Mutating a minibinder against a bacterial NIPSNAP family protein

The target is a bacterial NIPSNAP family containing protein, or possibly one domain of it.

Target sequence: MFLELRQYTTNPGQRDNWVQFMEETIIPFQVSKGMVIVGSFRGERERPDATQDENQYVWIRRFESESERERLYKAVYQSDEWVNNIAPRIPAMLDRDKIVVTRIEPTAASVIH

Starting minibinder sequence: QEERNYTFEELKALLENEPERAVEILFRNPEKRRDGIEAAKELARRPGGEEARPLVVQLMFMGV

Predicted complex (target, then binder):
């Protein structure tokens, strides 16, 4: 079992649209194929110290094995729904070159697992 | 599963002539995707090449 920590930087002004798209379309679709989403987060909005988190989105997926990940990735990203209806909407909201994916495992104290 | 290193021109030929196979190769070999995206963009820029535009988007976001 491992987690994918996925860190995105949205296009300027697009984070609210991206979060809505994630919650209404991408996450429900990926869950419908068997993906397990254990966290969905945006950069803190009302921090008074002017931290520049306005474009940050972070989410976490859980996989039981590499072969499960490969199967679910194929079921999602090679589907007609993803290719024809979901993926074409992404470029307006997200910069592909700023996606960072890190594989992580929970420690004993982690509530997220 | 493909051990062979594809040249840029070989990737472009696969994308043009065997797009489903090219997609599967690039799906399994993330390190080749940037070259695959650029090859698909070159196909899309040709006169009459607009059929490759959905392929560019597919390759760019096959893991989002």
């Amino acid at each position: 079992m491992f987690l994918e920590l996925r860190q995105y930087t949205t296009n300027p002004g697009q984070r609210d649209n991206w979060v809505q798209f994630m919650e209404e379309t991408i996450i429900p679709f990926q869950v419908s194929k068997g993906m397990v989403i254990v966290g969905s987060f945006r950069g803190e909005r009302e921090r008074p110290d002017a931290t520049q988190d306005e474009n940050q989105y972070v989410w976490i997926r859980r996989f039981e094995s590499e072969s499960e990940r490969e199967r679910l990735y194929k079921a999602v990203y090679q589907s007609d729904e993803w290719v024809n209806n979901i993926a074409p909407r992404i470029p307006a909201m997200l910069d592909r070159d700023k996606i960072v994916v890190t594989r992580i495992e929970p420690t004993a104290a982690s509530v997220i697992h | 599963q493909e051990e062979r290193n594809y040249t840029f021109e070989e990737l472009k030929a696969l994308l043009e002539n065997e797009p489903e196979r090219a997609v599967e190769i690039l799906f399994r070999n993330p390190e080749k995707r940037r070259d695959g995206i650029e090859a698909a963009k070159e196909l899309a820029r040709r006169p009459g090449g607009e059929e490759a535009r959905p392929l560019v988007v597919q390759l760019m976001f096959m893991g989002v």

All structures and binding changes described here were predicted by a computational model, and none was measured.

1. As a variant of the starting design, E20D+G63S was predicted to be about as effective a binder of the target. Binder position 20, in helix 2, made no lasting contact as either glutamate or aspartate. G63, in the binder's C-terminal loop, formed a backbone hydrogen bond to target R6, and serine kept that bond while also resting against target Y73. A small side chain therefore seemed to fit here, although the pair brought no net gain. The starting sequence remained the working design.

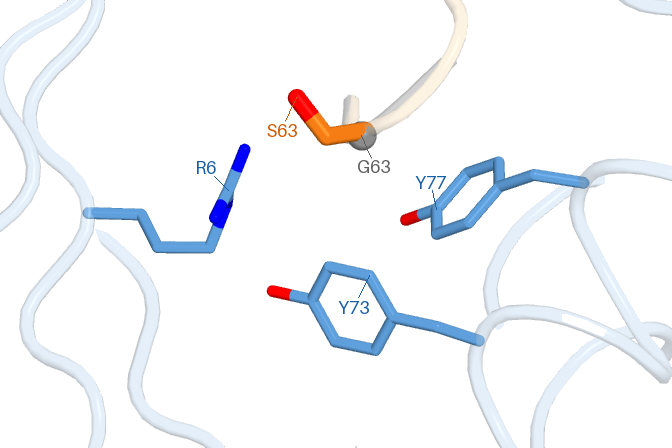
The G63S mutation near target R6, Y73 and Y77, with the old side chain in gray, the new one in orange and target residues in blue. Only one of the repeated predictions is pictured each time, with dashes for its possible hydrogen bonds; the text counts only contacts that most of the models share.

2. The R33A+F61L mutations reduced predicted affinity for the target. Binder R33, in helix 3, had only grazed target R96. Binder F61, in helix 4, was more deeply involved, lying against target I90, P91 and R96 and making a backbone hydrogen bond to W82. The mutant could not be placed reliably on the target, so its contacts were unknown. Trading a broad aromatic ring for the smaller leucine was the likelier cause, but the two mutations were not tested apart, and neither was kept.

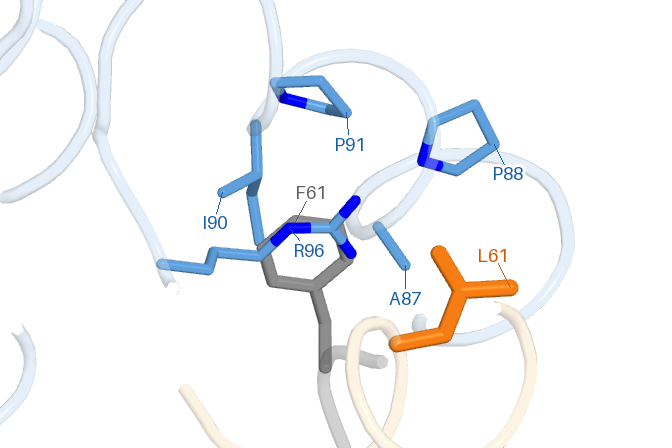
The F61L mutation beside target A87, P88, I90, P91 and R96.

3. F61V+G63M probably left the binder holding the target less tightly, according to the model, which found no convincing bound arrangement. Valine is short and branched, and may have been unable to cover the surface that F61 occupied on target I90, P91 and R96. Methionine, meanwhile, added a long side chain where glycine had brought the binder's backbone up to target R6. Either change could have been responsible, and the working design stayed as it was.

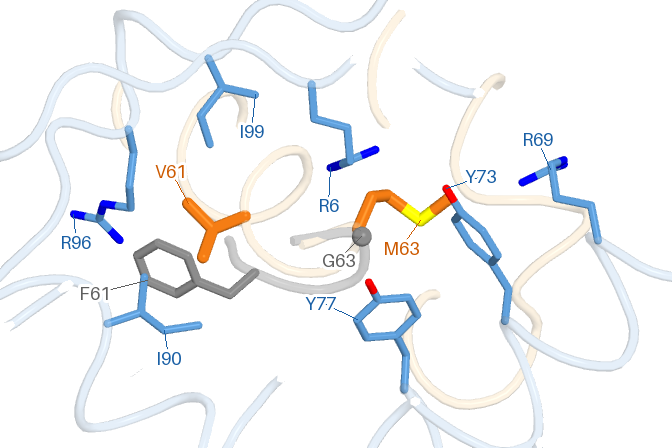
The F61V and G63M mutations among target R6, R69, Y73, Y77, I90, R96 and I99.

4. The M60D mutant's predicted grip on the target was looser than before. M60, in binder helix 4, had lain against target R96 and hydrogen-bonded to it through the backbone. An aspartate beside an arginine might suggest a salt bridge, but no trustworthy complex emerged to show one. Methionine's long nonpolar chain may have suited the spot better than a short charged group, and aspartate is also a poor helix former. M60 was retained.

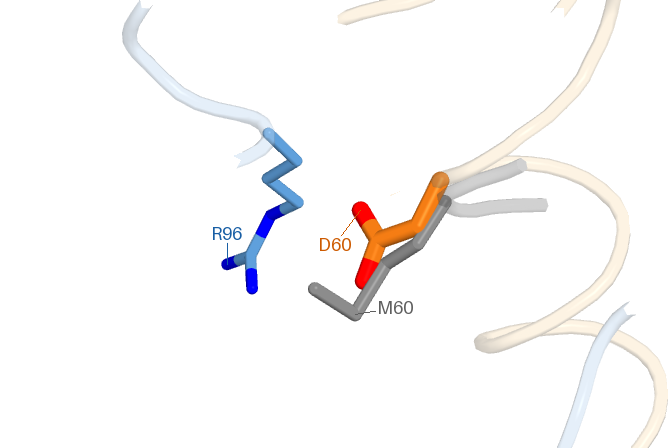
The M60D mutation next to target R96.

5. As a variant of the working design, E24V+M62L was computed to be a weaker binder. E24, in binder helix 2, had formed a salt bridge with target K74 and a hydrogen bond to Q78, while M62, in the binder's terminal loop, only brushed target Y77. The mutant's position on the target was uncertain. Valine cannot make either polar interaction and offers little reach in return, though leucine at 62 could also have contributed to the loss. Both mutations were dropped.

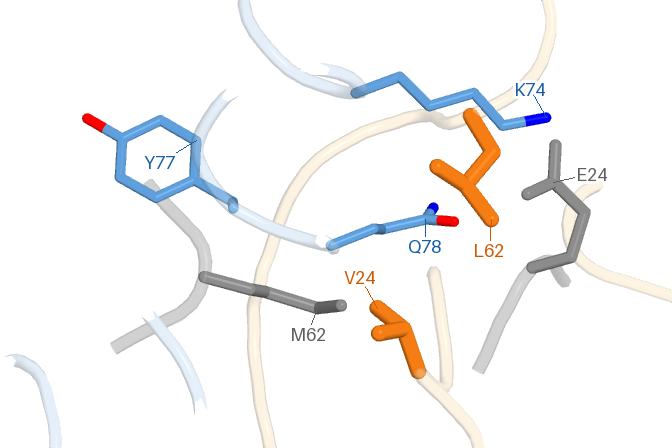
The E24V and M62L mutations near target K74, Y77 and Q78, with the mutant laid onto the earlier design's pose.

6. The E24M mutation enhanced predicted affinity for the target. Methionine gave up the salt bridge and hydrogen bond, and made only light contact with target E70, K74 and Q78. The gains appeared elsewhere along binder helix 2: E20 formed a backbone hydrogen bond to target Q78, V23 settled against the same residue, and F27 exchanged its contact with target K74 for one with R69. Binder F61 lost its backbone bond to target W82. A long, flexible, uncharged side chain may have let the helix seat itself better, and the salt bridge was evidently dispensable in the model. E24M became the working design.

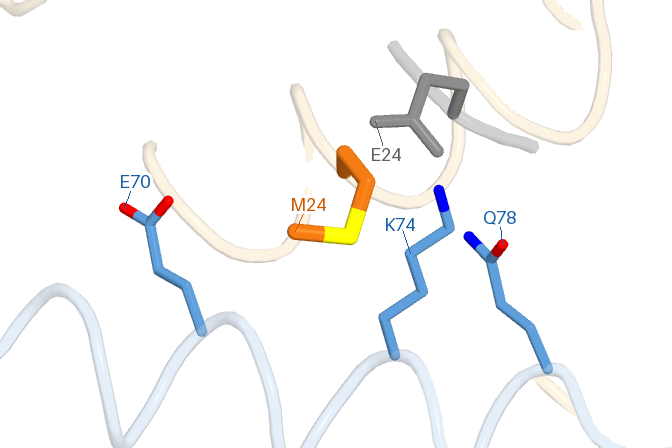
The E24M mutation facing target E70, K74 and Q78.

7. F61M probably left the binder attached much less tightly, with the prediction yielding no dependable complex. Binder F61 had still been packed against target I90, P91 and R96 in the working design. Methionine is hydrophobic and comparable in size, but it is flexible and lacks a flat face. Because this mutation was made alone, it suggested that the patch needed the shape of a ring as well as nonpolar bulk, in keeping with the earlier leucine and valine mutants. It was not carried forward.

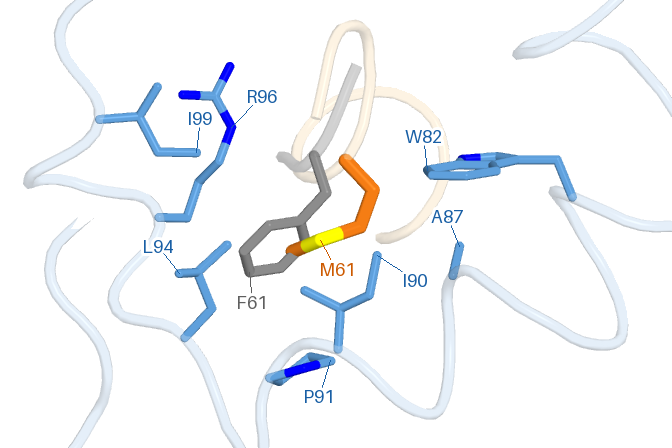
The F61M mutation among target W82, A87, I90, P91, L94, R96 and I99.

8. The I37Y mutant's modelled grip on the target was far looser than before. I37, in binder helix 3, had made only glancing contact with target R96, and the tyrosine mutant had no well-defined binding mode. So slight a contact did not explain so large a loss. The bulkier ring may have crowded R96 or disturbed the packing of the binder's own helices. Isoleucine stayed in place.

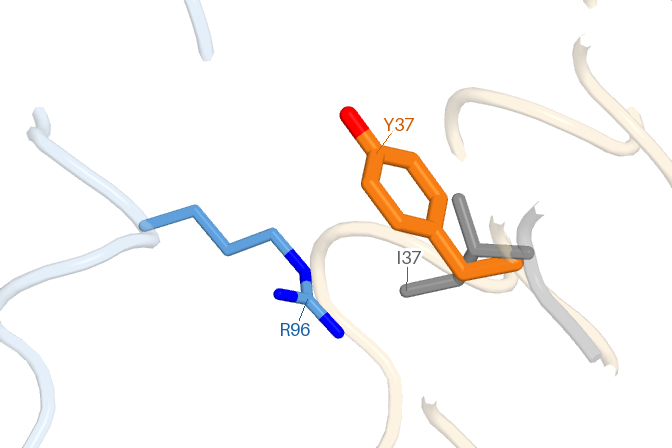
The I37Y mutation near target R96.

9. As a variant of the working design, R34A+G63E was predicted to be a much weaker binder, and its placement was unresolved. R34, in binder helix 3, sat near the like charge of target R96 but also formed a salt bridge with D97, so alanine removed an attraction along with a possible repulsion. Binder G63 by now made backbone hydrogen bonds to target R6, R61 and Y77. Although glutamate would complement those arginines in charge, its bulk may have displaced the closely held backbone. The two effects could not be separated, and the pair was discarded.

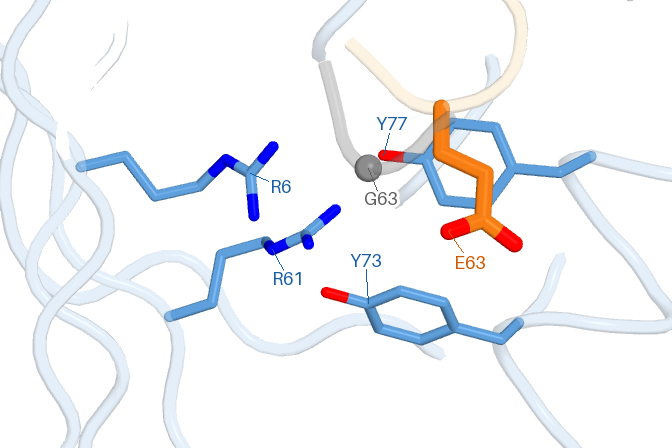
The G63E mutation beside target R6, R61, Y73 and Y77.

10. The R28Y mutation reduced computed affinity for the target. R28, in binder helix 2, had packed against target E70 and formed a salt bridge with it, whereas tyrosine merely skimmed target K74. Several gains from E24M were also reversed: binder E20 and V23 lost their contacts with target Q78, and F27 went back from target R69 to K74. This suggested that the arginine helped to position the helix in this design. R28 was kept.

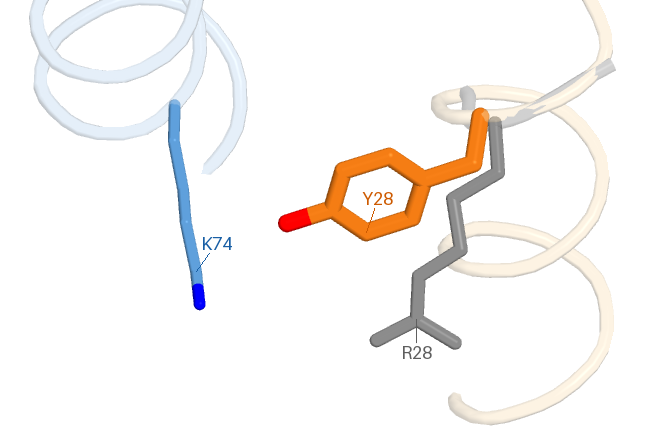
The R28Y mutation near target K74, with the old binder laid onto the new pose.

11. F27W probably left the binder holding the target far less tightly, as judged by the model. F27, in binder helix 2, had nestled against R69, E70 and Y73 on a target helix. With tryptophan, no credible bound structure was obtained. The site may already have been filled by a single ring, leaving no room for a larger double one. The working design was unchanged.

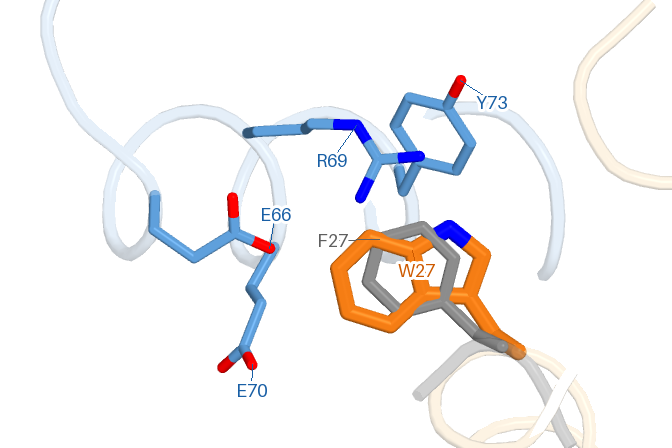
The F27W mutation against target E66, R69, E70 and Y73.

12. The Q58M+F61W mutant's predicted grip on the target was tighter than before. Both positions lie in binder helix 4. Q58 had hydrogen-bonded to the backbone of target Y77 and touched V83; methionine gave up the bond and packed against both Q78 and V83. W61 kept the phenylalanine's contacts with target I90, P91 and R96 and added A87. Binder V57 shifted from target A87 to V83, binder E20 lost its backbone bond to target Q78, and binder R34 no longer sat close to target R96. Broader nonpolar packing plausibly explained the gain, and a larger ring fitted the pattern at 61, but neither mutation could be credited alone. Both joined E24M in the working design.

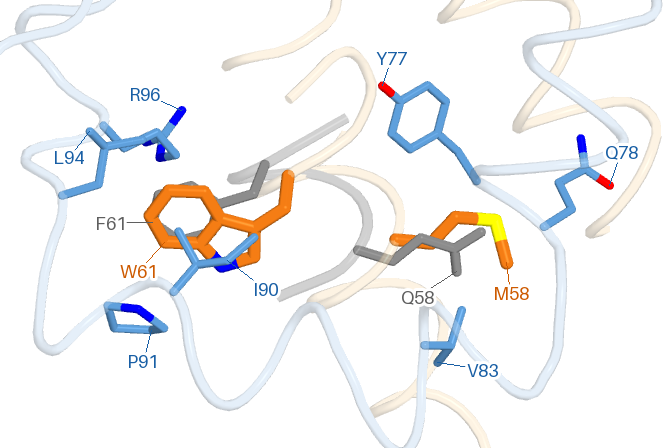
The Q58M and F61W mutations among target Y77, Q78, V83, I90, P91, L94 and R96.

13. As a variant of the working design, E20S was expected to be a weaker binder. Binder E20 had been only marginally in touch with target Q78, and serine made a hydrogen bond to it. At the other end of the binder, however, M62 lost its packing against target Y73. The contacts gave no clear account of the result, although an exposed hydrogen bond often earns little because water can serve the same partners. The mutation was set aside.

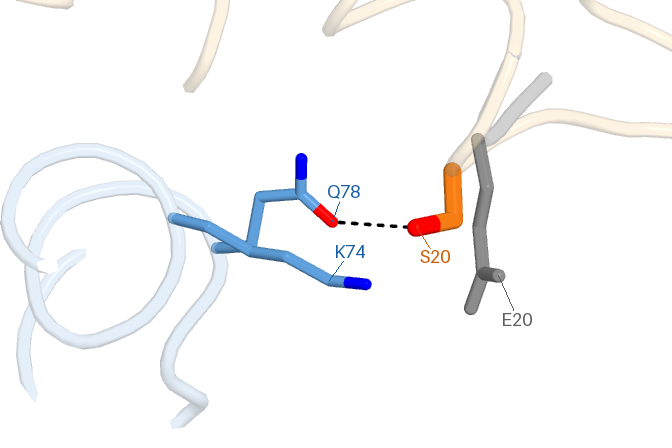
The E20S mutation near target K74 and Q78.

14. The E51R mutation was roughly neutral with respect to predicted affinity. This position in binder helix 4 had no persistent contact with the target as either glutamate or arginine. It was presumably too far from the interface for even a charge reversal to matter, and the working design kept E51.

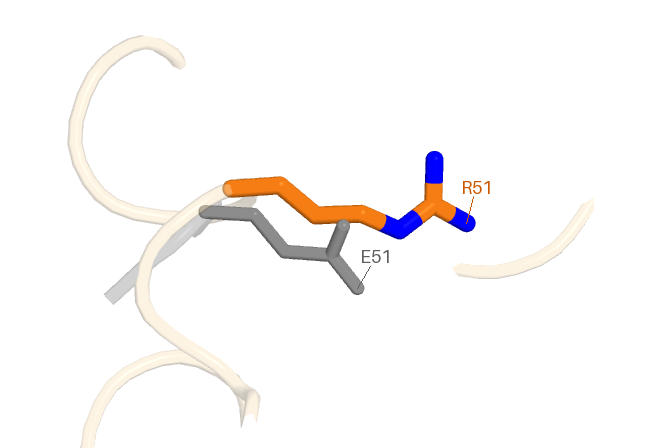
The E51R mutation, with no target residue close enough to be drawn.

15. M24H probably left the binder holding the target more tightly, according to the prediction. Binder M24 had come to rest against target E70, and histidine formed a hydrogen bond with that residue. Its ring can donate a hydrogen bond to a carboxylate, which may have suited this acidic neighbor better than nonpolar contact alone. The gain came even though binder V23 lost its packing on target Q78 and binder M62 lost its packing on target Y77. H24 was carried into the working design.

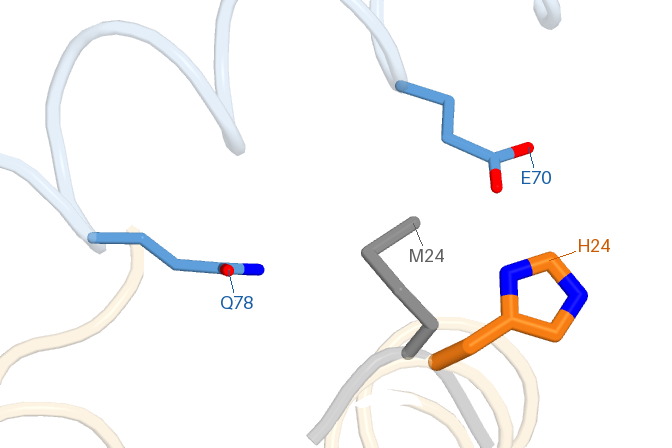
The M24H mutation beside target E70 and Q78.

16. The V23F mutant's computed grip on the target was tighter than before. V23, in binder helix 2, had scarcely reached target Q78, while phenylalanine lay across Y73, K74 and Q78. The ring probably filled space that valine had left empty, meeting a tyrosine and the nonpolar stems of two polar side chains. Binder H24 added packing against target E70, and F27 extended to target E66. Binder M58 gained target Y77 while losing V83, and binder R28 lost its salt bridge to target E70. V23F was kept.

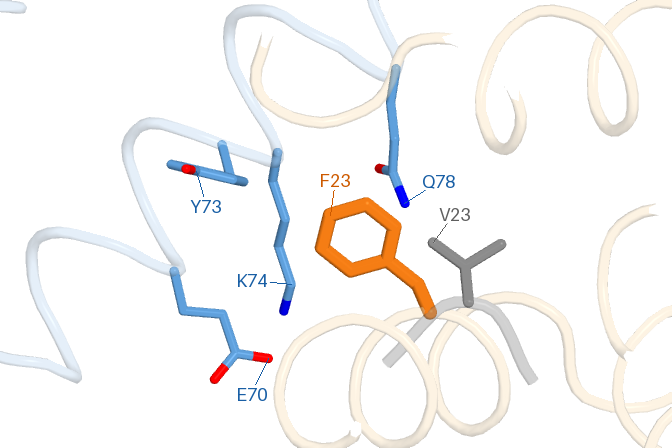
The V23F mutation facing target E70, Y73, K74 and Q78.

The best design overall carried V23F+E24H+Q58M+F61W. It was predicted to bind far better than the starting design, and its interface was modelled with confidence.

Final minibinder sequence: QEERNYTFEELKALLENEPERAFHILFRNPEKRRDGIEAAKELARRPGGEEARPLVVMLMWMGV

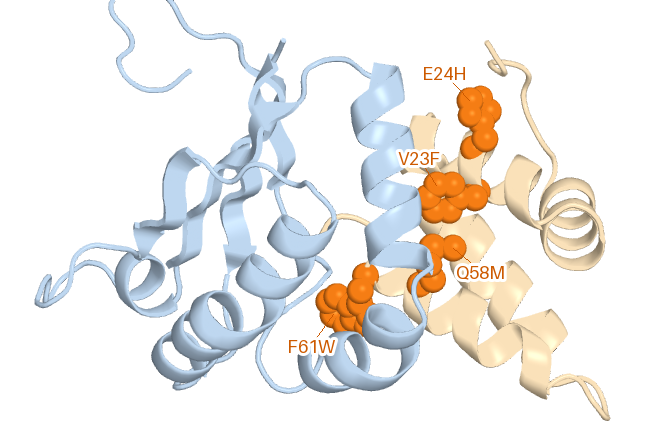
The final complex, with the target in pale blue, the binder in pale orange and the side chains that differ from the start as orange spheres.

Against this target, the predictions favored aromatic packing from two binder helices. On helix 2, they favored phenylalanine at 23 over target Y73, K74 and Q78, histidine at 24 to hydrogen-bond with target E70, and phenylalanine at 27 against target E66, R69, E70 and Y73. On helix 4, they favored an aromatic residue at 61 for target A87, I90, P91 and R96, with the best result coming from tryptophan paired with methionine at 58. Binder V57 covered target V83, and M60 held target R96 through a backbone hydrogen bond.

The binder's tail supplied the other main anchor. M62 lay on target Y73, and G63 made backbone bonds to target R6, R61 and Y77. Binder V64, which was never varied, packed among target Y8, W18, W82 and I90, with backbone bonds to Q30 and Y77. On helix 3, binder R34 kept its salt bridge to target D97.

The predictions argued against non-aromatic residues at binder position 61, tryptophan at 27, tyrosine at 28 or 37, aspartate at 60 and serine at 20. Long side chains at 63 were also suspect, though they were only tested alongside other mutations. Overall, the model favored side chains sized to the space available, and a single hydrogen bond or salt bridge, gained or lost, was a poor guide to predicted affinity.